Biochemist: The target is a DUF4224 domain-containing protein, or possibly one domain of it: MNFTITEAEVIRLTGYSRQQLRRLRQGFAQNKGGKEYVADPVLRQGIDWQRYGRAVLYNDCVIGLLMIRKDGA

The starting minibinder is: SDDDEDLTEEEREERRQQQLQQLNQQWNALNRLYRRVRRRVRSRRLRRRIERMYRRVRRVYRELDRRLRRGDDRAYPIAINMLAHFMEYLQQQQ

Here is the predicted structure of the unmutated complex.
């Protein structure tokens, strides 16, 4: 397992925002117009990313995965 | 990697050249697959999506290739894995 890519680097290479990445790591729940919208995490902790203290580092495999997802896969 | 501490500068350069050669081979293979898939996809919307993905992958590939040539050895696993993911995606579109 190789968690060597910083979040800043993932943002730079893929074009995802920090908030988008957080949602992919954690999922989200949003109430809009009285209706709840829920999304499960897409990235798996311990496989795609890991937390080291206050920092999040990503597996090198994540760049290709996110590039495909961003353009509609 | 920690293993780099034991290598001479000549050995590091030889490994880097091998990595660049492997990366170039994969890039050429990806381009052959991309051209075949783009030509065969019937949906215009899907073809445009594939073309957008390719342009983004190419831009990032060129940046990572440049970083590797300048001695940033971390660029290799990122690049090789990115190309593999896109090639797998393209194969699924055949």
């Amino acid at each position: 397992m190789n968690f060597t890519i910083t979040e800043a680097e993932v943002i730079r290479l893929t074009g995802y925002s920090r908030q988008q990445l957080r949602r992919l790591r954690q999922g989200f729940a949003q109430n809009k117009g009285g209706k709840e919208y829920v999304a499960d995490p897409v990235l798996r902790q311990g496989i795609d990313w890991q937390r080291y203290g206050r920092a999040v580092l990503y597996n090198d495999c994540v760049i290709g995965l996110l590039m495909i997802r961003k353009d509609g896969a | 990697s920690d293993d780099d501490e034991d290598l001479t500068e000549e050995e590091r350069e030889e490994r880097r050249q091998q990595q660049l050669q492997q990366l170039n081979q994969q890039w050429n293979a990806l381009n052959r697959l991309y051209r075949r898939v783009r030509r065969r996809v019937r949906s215009r919307r899907l073809r445009r999506r594939i073309e957008r993905m390719y342009r983004r992958v190419r831009r990032v590939y060129r940046e990572l290739d440049r970083r590797l040539r300048r001695g940033d050895d971390r660029a290799y696993p990122i690049a090789i894995n990115m190309l593999a993911h896109f090639m797998e995606y393209l194969q699924q579109q055949q």

Structural biologist: All structures and effects of edits here come from computational prediction, not measurement.

Biochemist: What is the expected binding outcome of R49E/R52L/V60K?

Structural biologist: Probably greatly diminished binding. Originally, binder Val60 rests against target Leu13 and Met67, while binder Arg49 and Arg52 lie by target Asp71. The mutant cannot be placed reliably, so I can only infer that lysine suits the hydrophobic patch poorly, or that glutamate repels the aspartate.

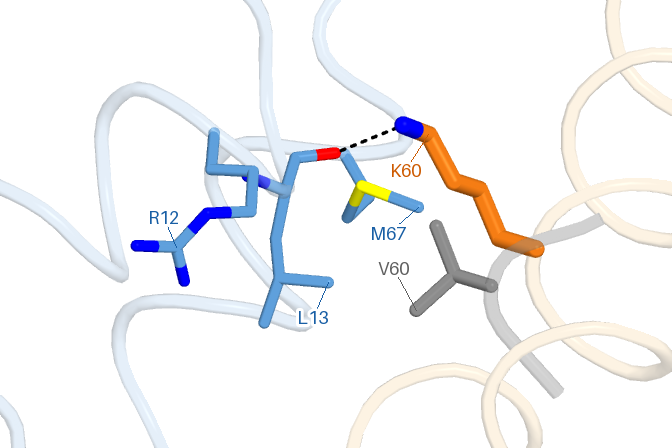
V60K near target Arg12, Leu13 and Met67, with the old side chain gray, the new one orange and target residues blue. The close-ups each come from a single predicted structure, whose polar contacts are dashed; only those that persist from model to model count as bonds in the text.

Biochemist: What's the predicted effect of R49K/R56K/P77G on binding?

Structural biologist: Negative, so the starting design stays. In binder helix 2, Lys49 keeps the old contacts, while Lys56 retains the salt bridge to target Asp71 but loses arginine's packing against target Met67 and Lys70. Binder residue 77 grazes target Asp60 either way. No single edit can be blamed.

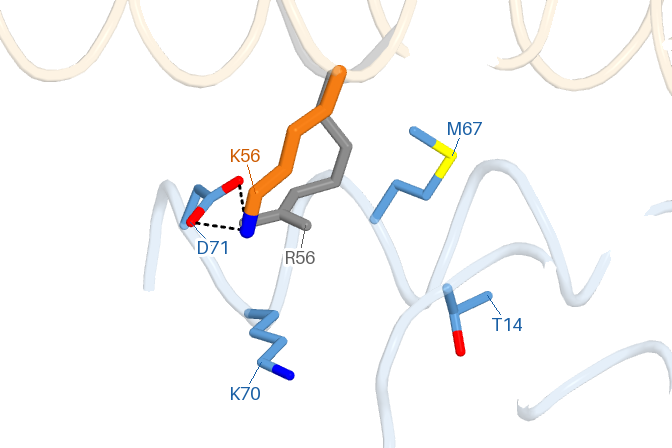
R56K with target Thr14, Met67, Lys70 and Asp71.

Biochemist: Does R49E/R52Q/R56Y do anything to binding at all?

Structural biologist: Yes, it is predicted to weaken it sharply. All three arginines sit near target Asp71, and binder Arg56 forms a salt bridge with it. No dependable bound arrangement emerges, but removing positive charge and adding an acid there is plausibly unfavorable.

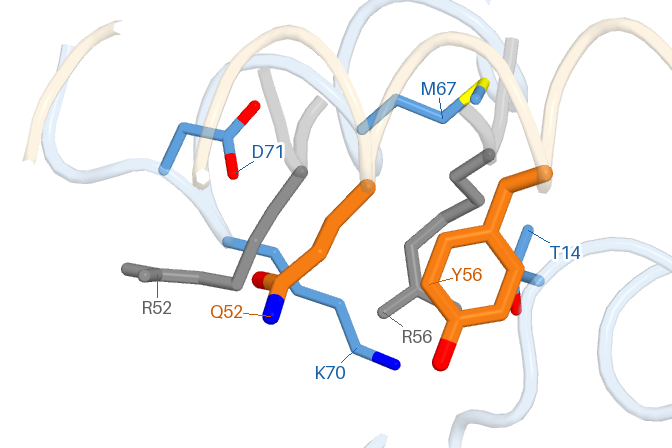
R56Y and R52Q with target Thr14, Met67, Lys70 and Asp71.

Biochemist: Rate Q26E/N81S/H85Q: helps, hurts, or neutral?

Structural biologist: Helps, in the prediction, making this the best design so far. In binder helix 3, His85 lay against target Cys61 and Gly64; Gln85 keeps the Gly64 contact and hydrogen-bonds to the backbone of target Cys61 and Leu65. That may outweigh the hydrogen bond to target Asp60 lost with the shorter Ser81. Binder residue 26 has no consistent target partner.

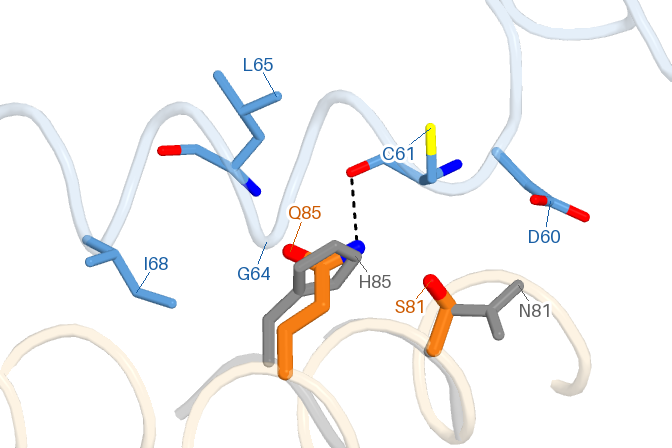
H85Q and N81S with target Asp60, Cys61, Gly64, Leu65 and Ile68.

Biochemist: Any binding penalty from adding R52K/R67M?

Structural biologist: None; it's a predicted bonus, and both edits carry forward. Binder Arg67, in helix 2, sat near the similarly charged target Arg12. Neutral methionine just brushes target Arg12 and Leu13, and binder Glu63 now pairs with the former and packs against the latter. Relieved repulsion may explain the gain, although binder Lys52 gives up a salt bridge to target Asp71.

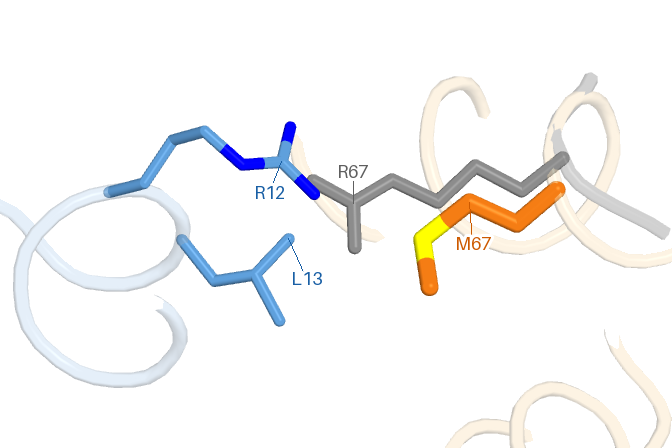
R67M with target Arg12 and Leu13.

Biochemist: Does E11Q/M53L/R56K weaken binding?

Structural biologist: No, predicted binding looks unaffected, and the edits are not kept. Binder Leu53 fits against target Met67, Ile68 and Asp71 more closely than methionine did. Binder Lys56 still pairs with target Asp71, but loses arginine's hydrogen bond to the target Met67 backbone and lies near positive target Lys70. These changes may cancel. Binder residue 11 is outside the interface.

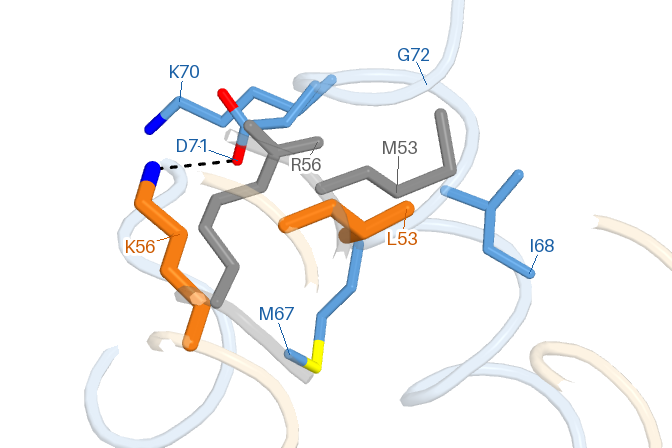
R56K and M53L with target Met67, Ile68, Lys70, Asp71 and Gly72.

Biochemist: What binding outcome is expected for R56K/P77G/F86M?

Structural biologist: Probably unchanged binding. Binder Lys56 again lacks the backbone hydrogen bond but keeps the salt bridge, and Gly77 loses most of proline's contact with target Asp60. In binder helix 3, Met86 covers target Ile68 as phenylalanine did, suggesting that either hydrophobic side chain serves.

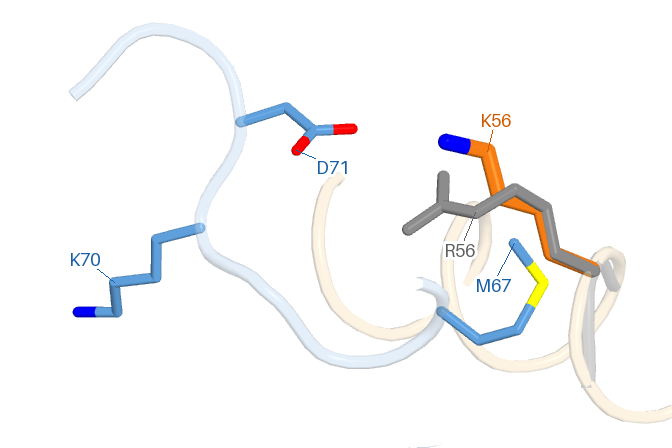
R56K with target Met67, Lys70 and Asp71.

Biochemist: What's the modelled effect of E26Q/M53L/D73A?

Structural biologist: Neutral. Binder Met53 only skims target Met67 and Ile68, whereas Leu53 settles against target Ile68 and Asp71, with no evident benefit. Binder residues 26 and 73 make no lasting target contact in either form.

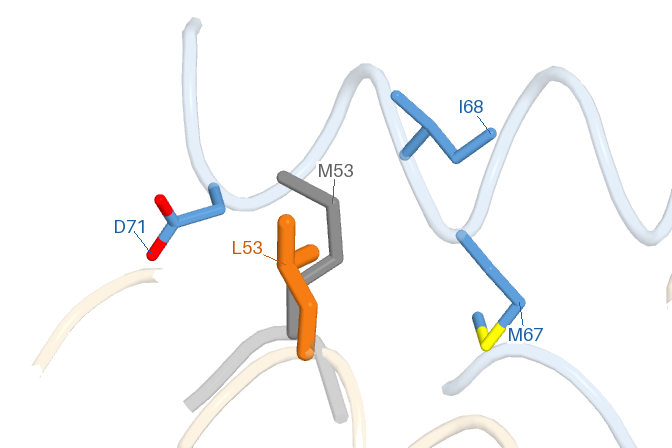
M53L with target Met67, Ile68 and Asp71.

Biochemist: Does M67R/F86Y do anything to binding?

Structural biologist: Yes, it weakens predicted binding. Binder Arg67 gains a salt bridge to target Glu9 but returns positive charge beside target Arg12. The salt bridges from binder Glu63 to target Arg12 and binder Arg74 to target Glu9 disappear. That fits the repulsion idea, though binder Tyr86 also makes less contact with target Ile68 than phenylalanine did.

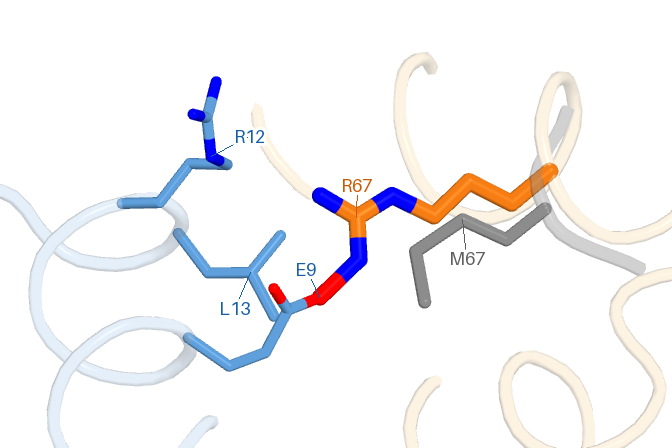
M67R with target Glu9, Arg12 and Leu13.

Biochemist: How would you rate R56K/P77G: helps, hurts, or neutral?

Structural biologist: Neutral, as modelled. Binder Lys56 retains only packing against target Met67, and Gly77 hardly reaches target Asp60, so the hydrogen bond and salt bridge of binder Arg56 seem dispensable here. This pair fared worse alongside R49K, but on a different background, so that edit is not isolated.

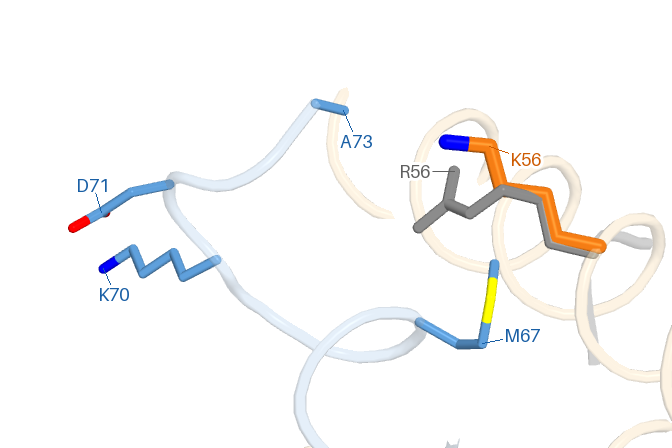
R56K with target Met67, Lys70, Asp71 and Ala73.

Biochemist: Any binding penalty from N28R/P77G?

Structural biologist: None predicted, and no bonus either, so the best design so far stands. Binder residue 28, in helix 1, has no steady partner on the target. Glycine again gives up most of the contact between binder Pro77 and target Asp60, which apparently contributes little.

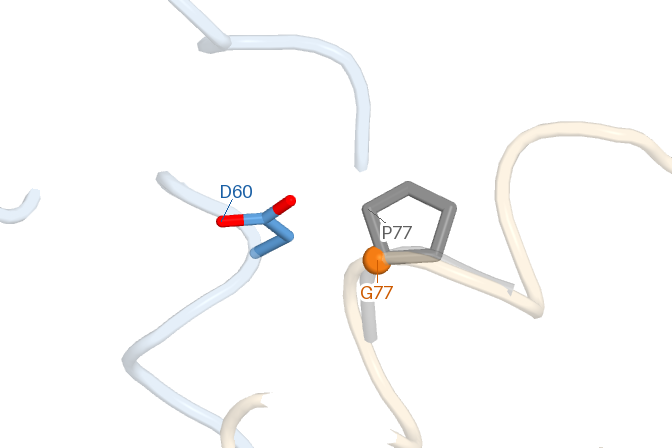
P77G with target Asp60.

Biochemist: Does D3P/P77R/M87K weaken binding?

Structural biologist: No, it is predicted to strengthen it, and this becomes the best design so far. Where proline simply leaned on target Asp60, binder Arg77 adds a salt bridge and also reaches target Asn2. That charge pairing is the likeliest explanation, since binder residues 3 and 87 make no stable target contact, but they could contribute indirectly.

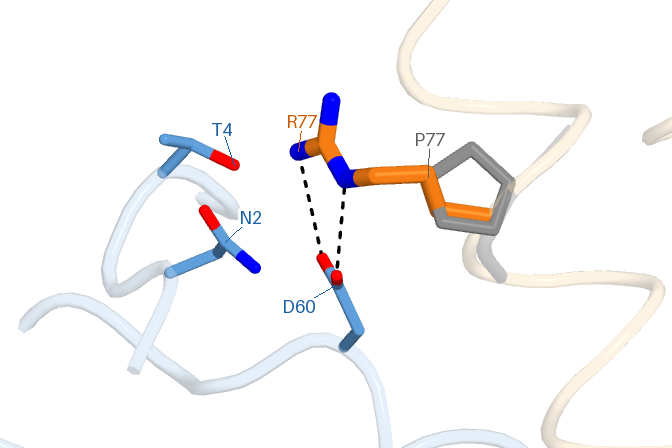
P77R with target Asn2, Thr4 and Asp60.

Biochemist: What is the expected outcome of V60M/F86N/Y89W?

Structural biologist: Probably much diminished binding. Binder Met60 keeps valine's contacts and adds target Ile63, but binder Glu63 and Leu64 come off target Leu13, and binder Arg56 loses its backbone hydrogen bond. The longer side chain may crowd that patch. Binder Asn86 and Trp89 still meet target Ile68, though polar asparagine is presumably a poorer partner for it than phenylalanine.

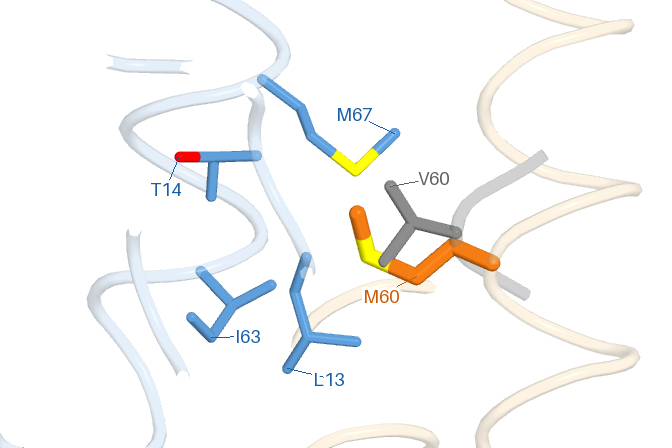
V60M with target Leu13, Thr14, Ile63 and Met67.

Biochemist: What's the computed effect of M53L/R77G/M82L on binding?

Structural biologist: Negative. Binder Gly77 forfeits the salt bridge to target Asp60 and the contact with target Asn2. Binder Met82 lay against target Gly64, which branched Leu82 scarcely reaches. Binder Leu53 adds contact with target Asp71 and appeared in neutral mutants earlier, so the other two edits are likelier causes.

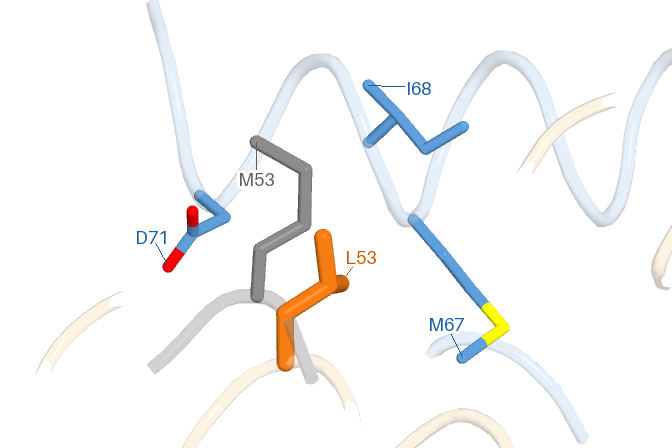
M53L with target Met67, Ile68 and Asp71.

Biochemist: Does M67F/S81T/F86D affect binding at all?

Structural biologist: Yes, predicted binding is far weaker. Binder Asp86 puts a charge where phenylalanine covered hydrophobic target Ile68, probably a costly exchange. Binder Thr81 presses against target Cys61, while binder Phe67 only grazes target Arg12. The whole binder shifts, loosening contacts made by its Val60, Leu64 and Gln85, so the blame is hard to divide.

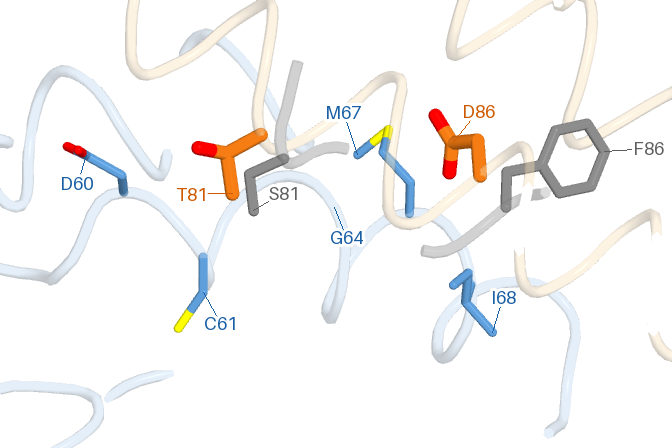
F86D and S81T with target Asp60, Cys61, Gly64, Met67 and Ile68.

Biochemist: Rate R59F/R77N: helps, hurts, or neutral?

Structural biologist: Hurts, according to the prediction. Short, uncharged binder Asn77 cannot keep the salt bridge to target Asp60, again suggesting that arginine matters there. Binder residue 59 touches the target only lightly in either form. Packing of binder Leu64 against target Leu13 and binder Tyr89 against target Ile68 also disappears, which may add to the cost.

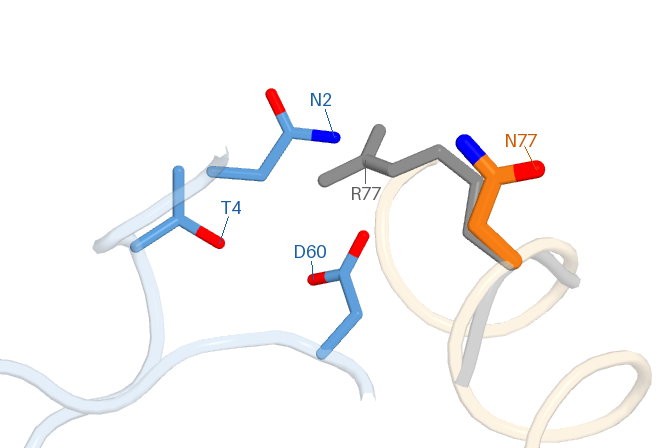
R77N with target Asn2, Thr4 and Asp60.

Biochemist: Is there a binding penalty from Q17R/F86M?

Structural biologist: None expected, and no bonus, so neither edit is kept. Binder Met86 touches target Ile68 more lightly than phenylalanine, while binder Arg59 gains a hydrogen bond to the target Leu13 backbone. Binder residue 17 has no regular target contact. Methionine again seems tolerated at 86.

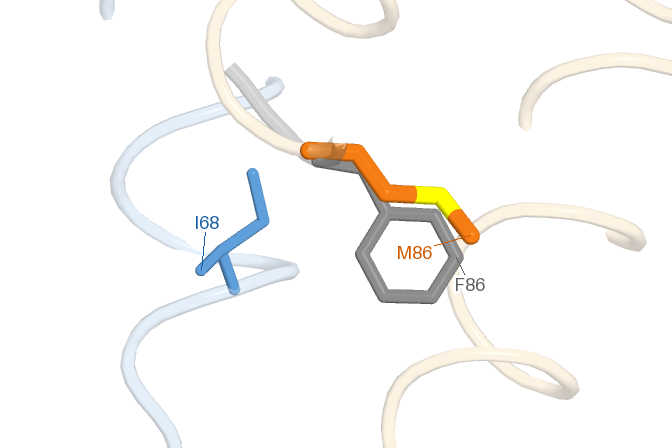
F86M with target Ile68.

Biochemist: Which design is best overall?

Structural biologist: The one carrying D3P/Q26E/R52K/R67M/P77R/N81S/H85Q/M87K, predicted to bind far better than the start: SDPDEDLTEEEREERRQQQLQQLNQEWNALNRLYRRVRRRVRSRRLRRRIEKMYRRVRRVYRELDRMLRRGDDRAYRIAISMLAQFKEYLQQQQ

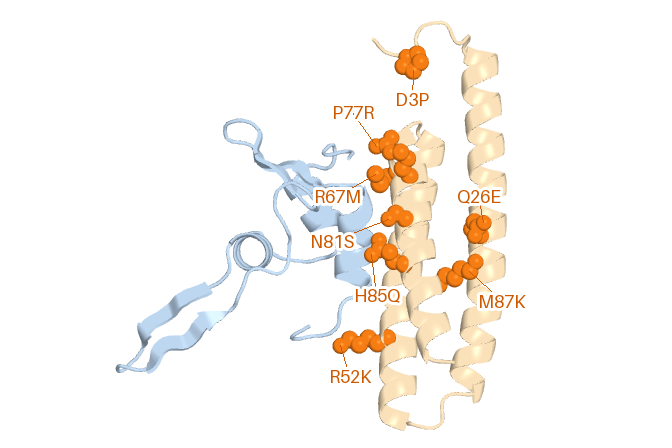
The final complex, with the target pale blue, the binder pale orange and side chains that differ from the start as orange spheres.

Biochemist: What does this target want from a binder?

Structural biologist: The predictions favor a hydrophobic center on binder helices 2 and 3. Binder Val60 and Leu64 meet target Leu13, binder Ile78 meets target Ile5 and Ile63, and binder Met82 covers target Gly64. Binder Met53, Phe86 and Tyr89 gather around target Ile68, with leucine tolerated at 53 and methionine at 86.

Around that center, they favor matched polar groups: binder Gln85 against the target backbone, and binder Glu63, Arg74 and Arg77 opposite target Arg12, Glu9 and Asp60, respectively. Binder position 56 appears to accept arginine or lysine.

Since the edits came in groups, the cautions are inferences. On the binder, the predictions disfavor arginine at 67 beside target Arg12, long or charged replacements for Val60, asparagine or aspartate at 86, losing Arg77, and stripping away the positive charge that faces target Asp71.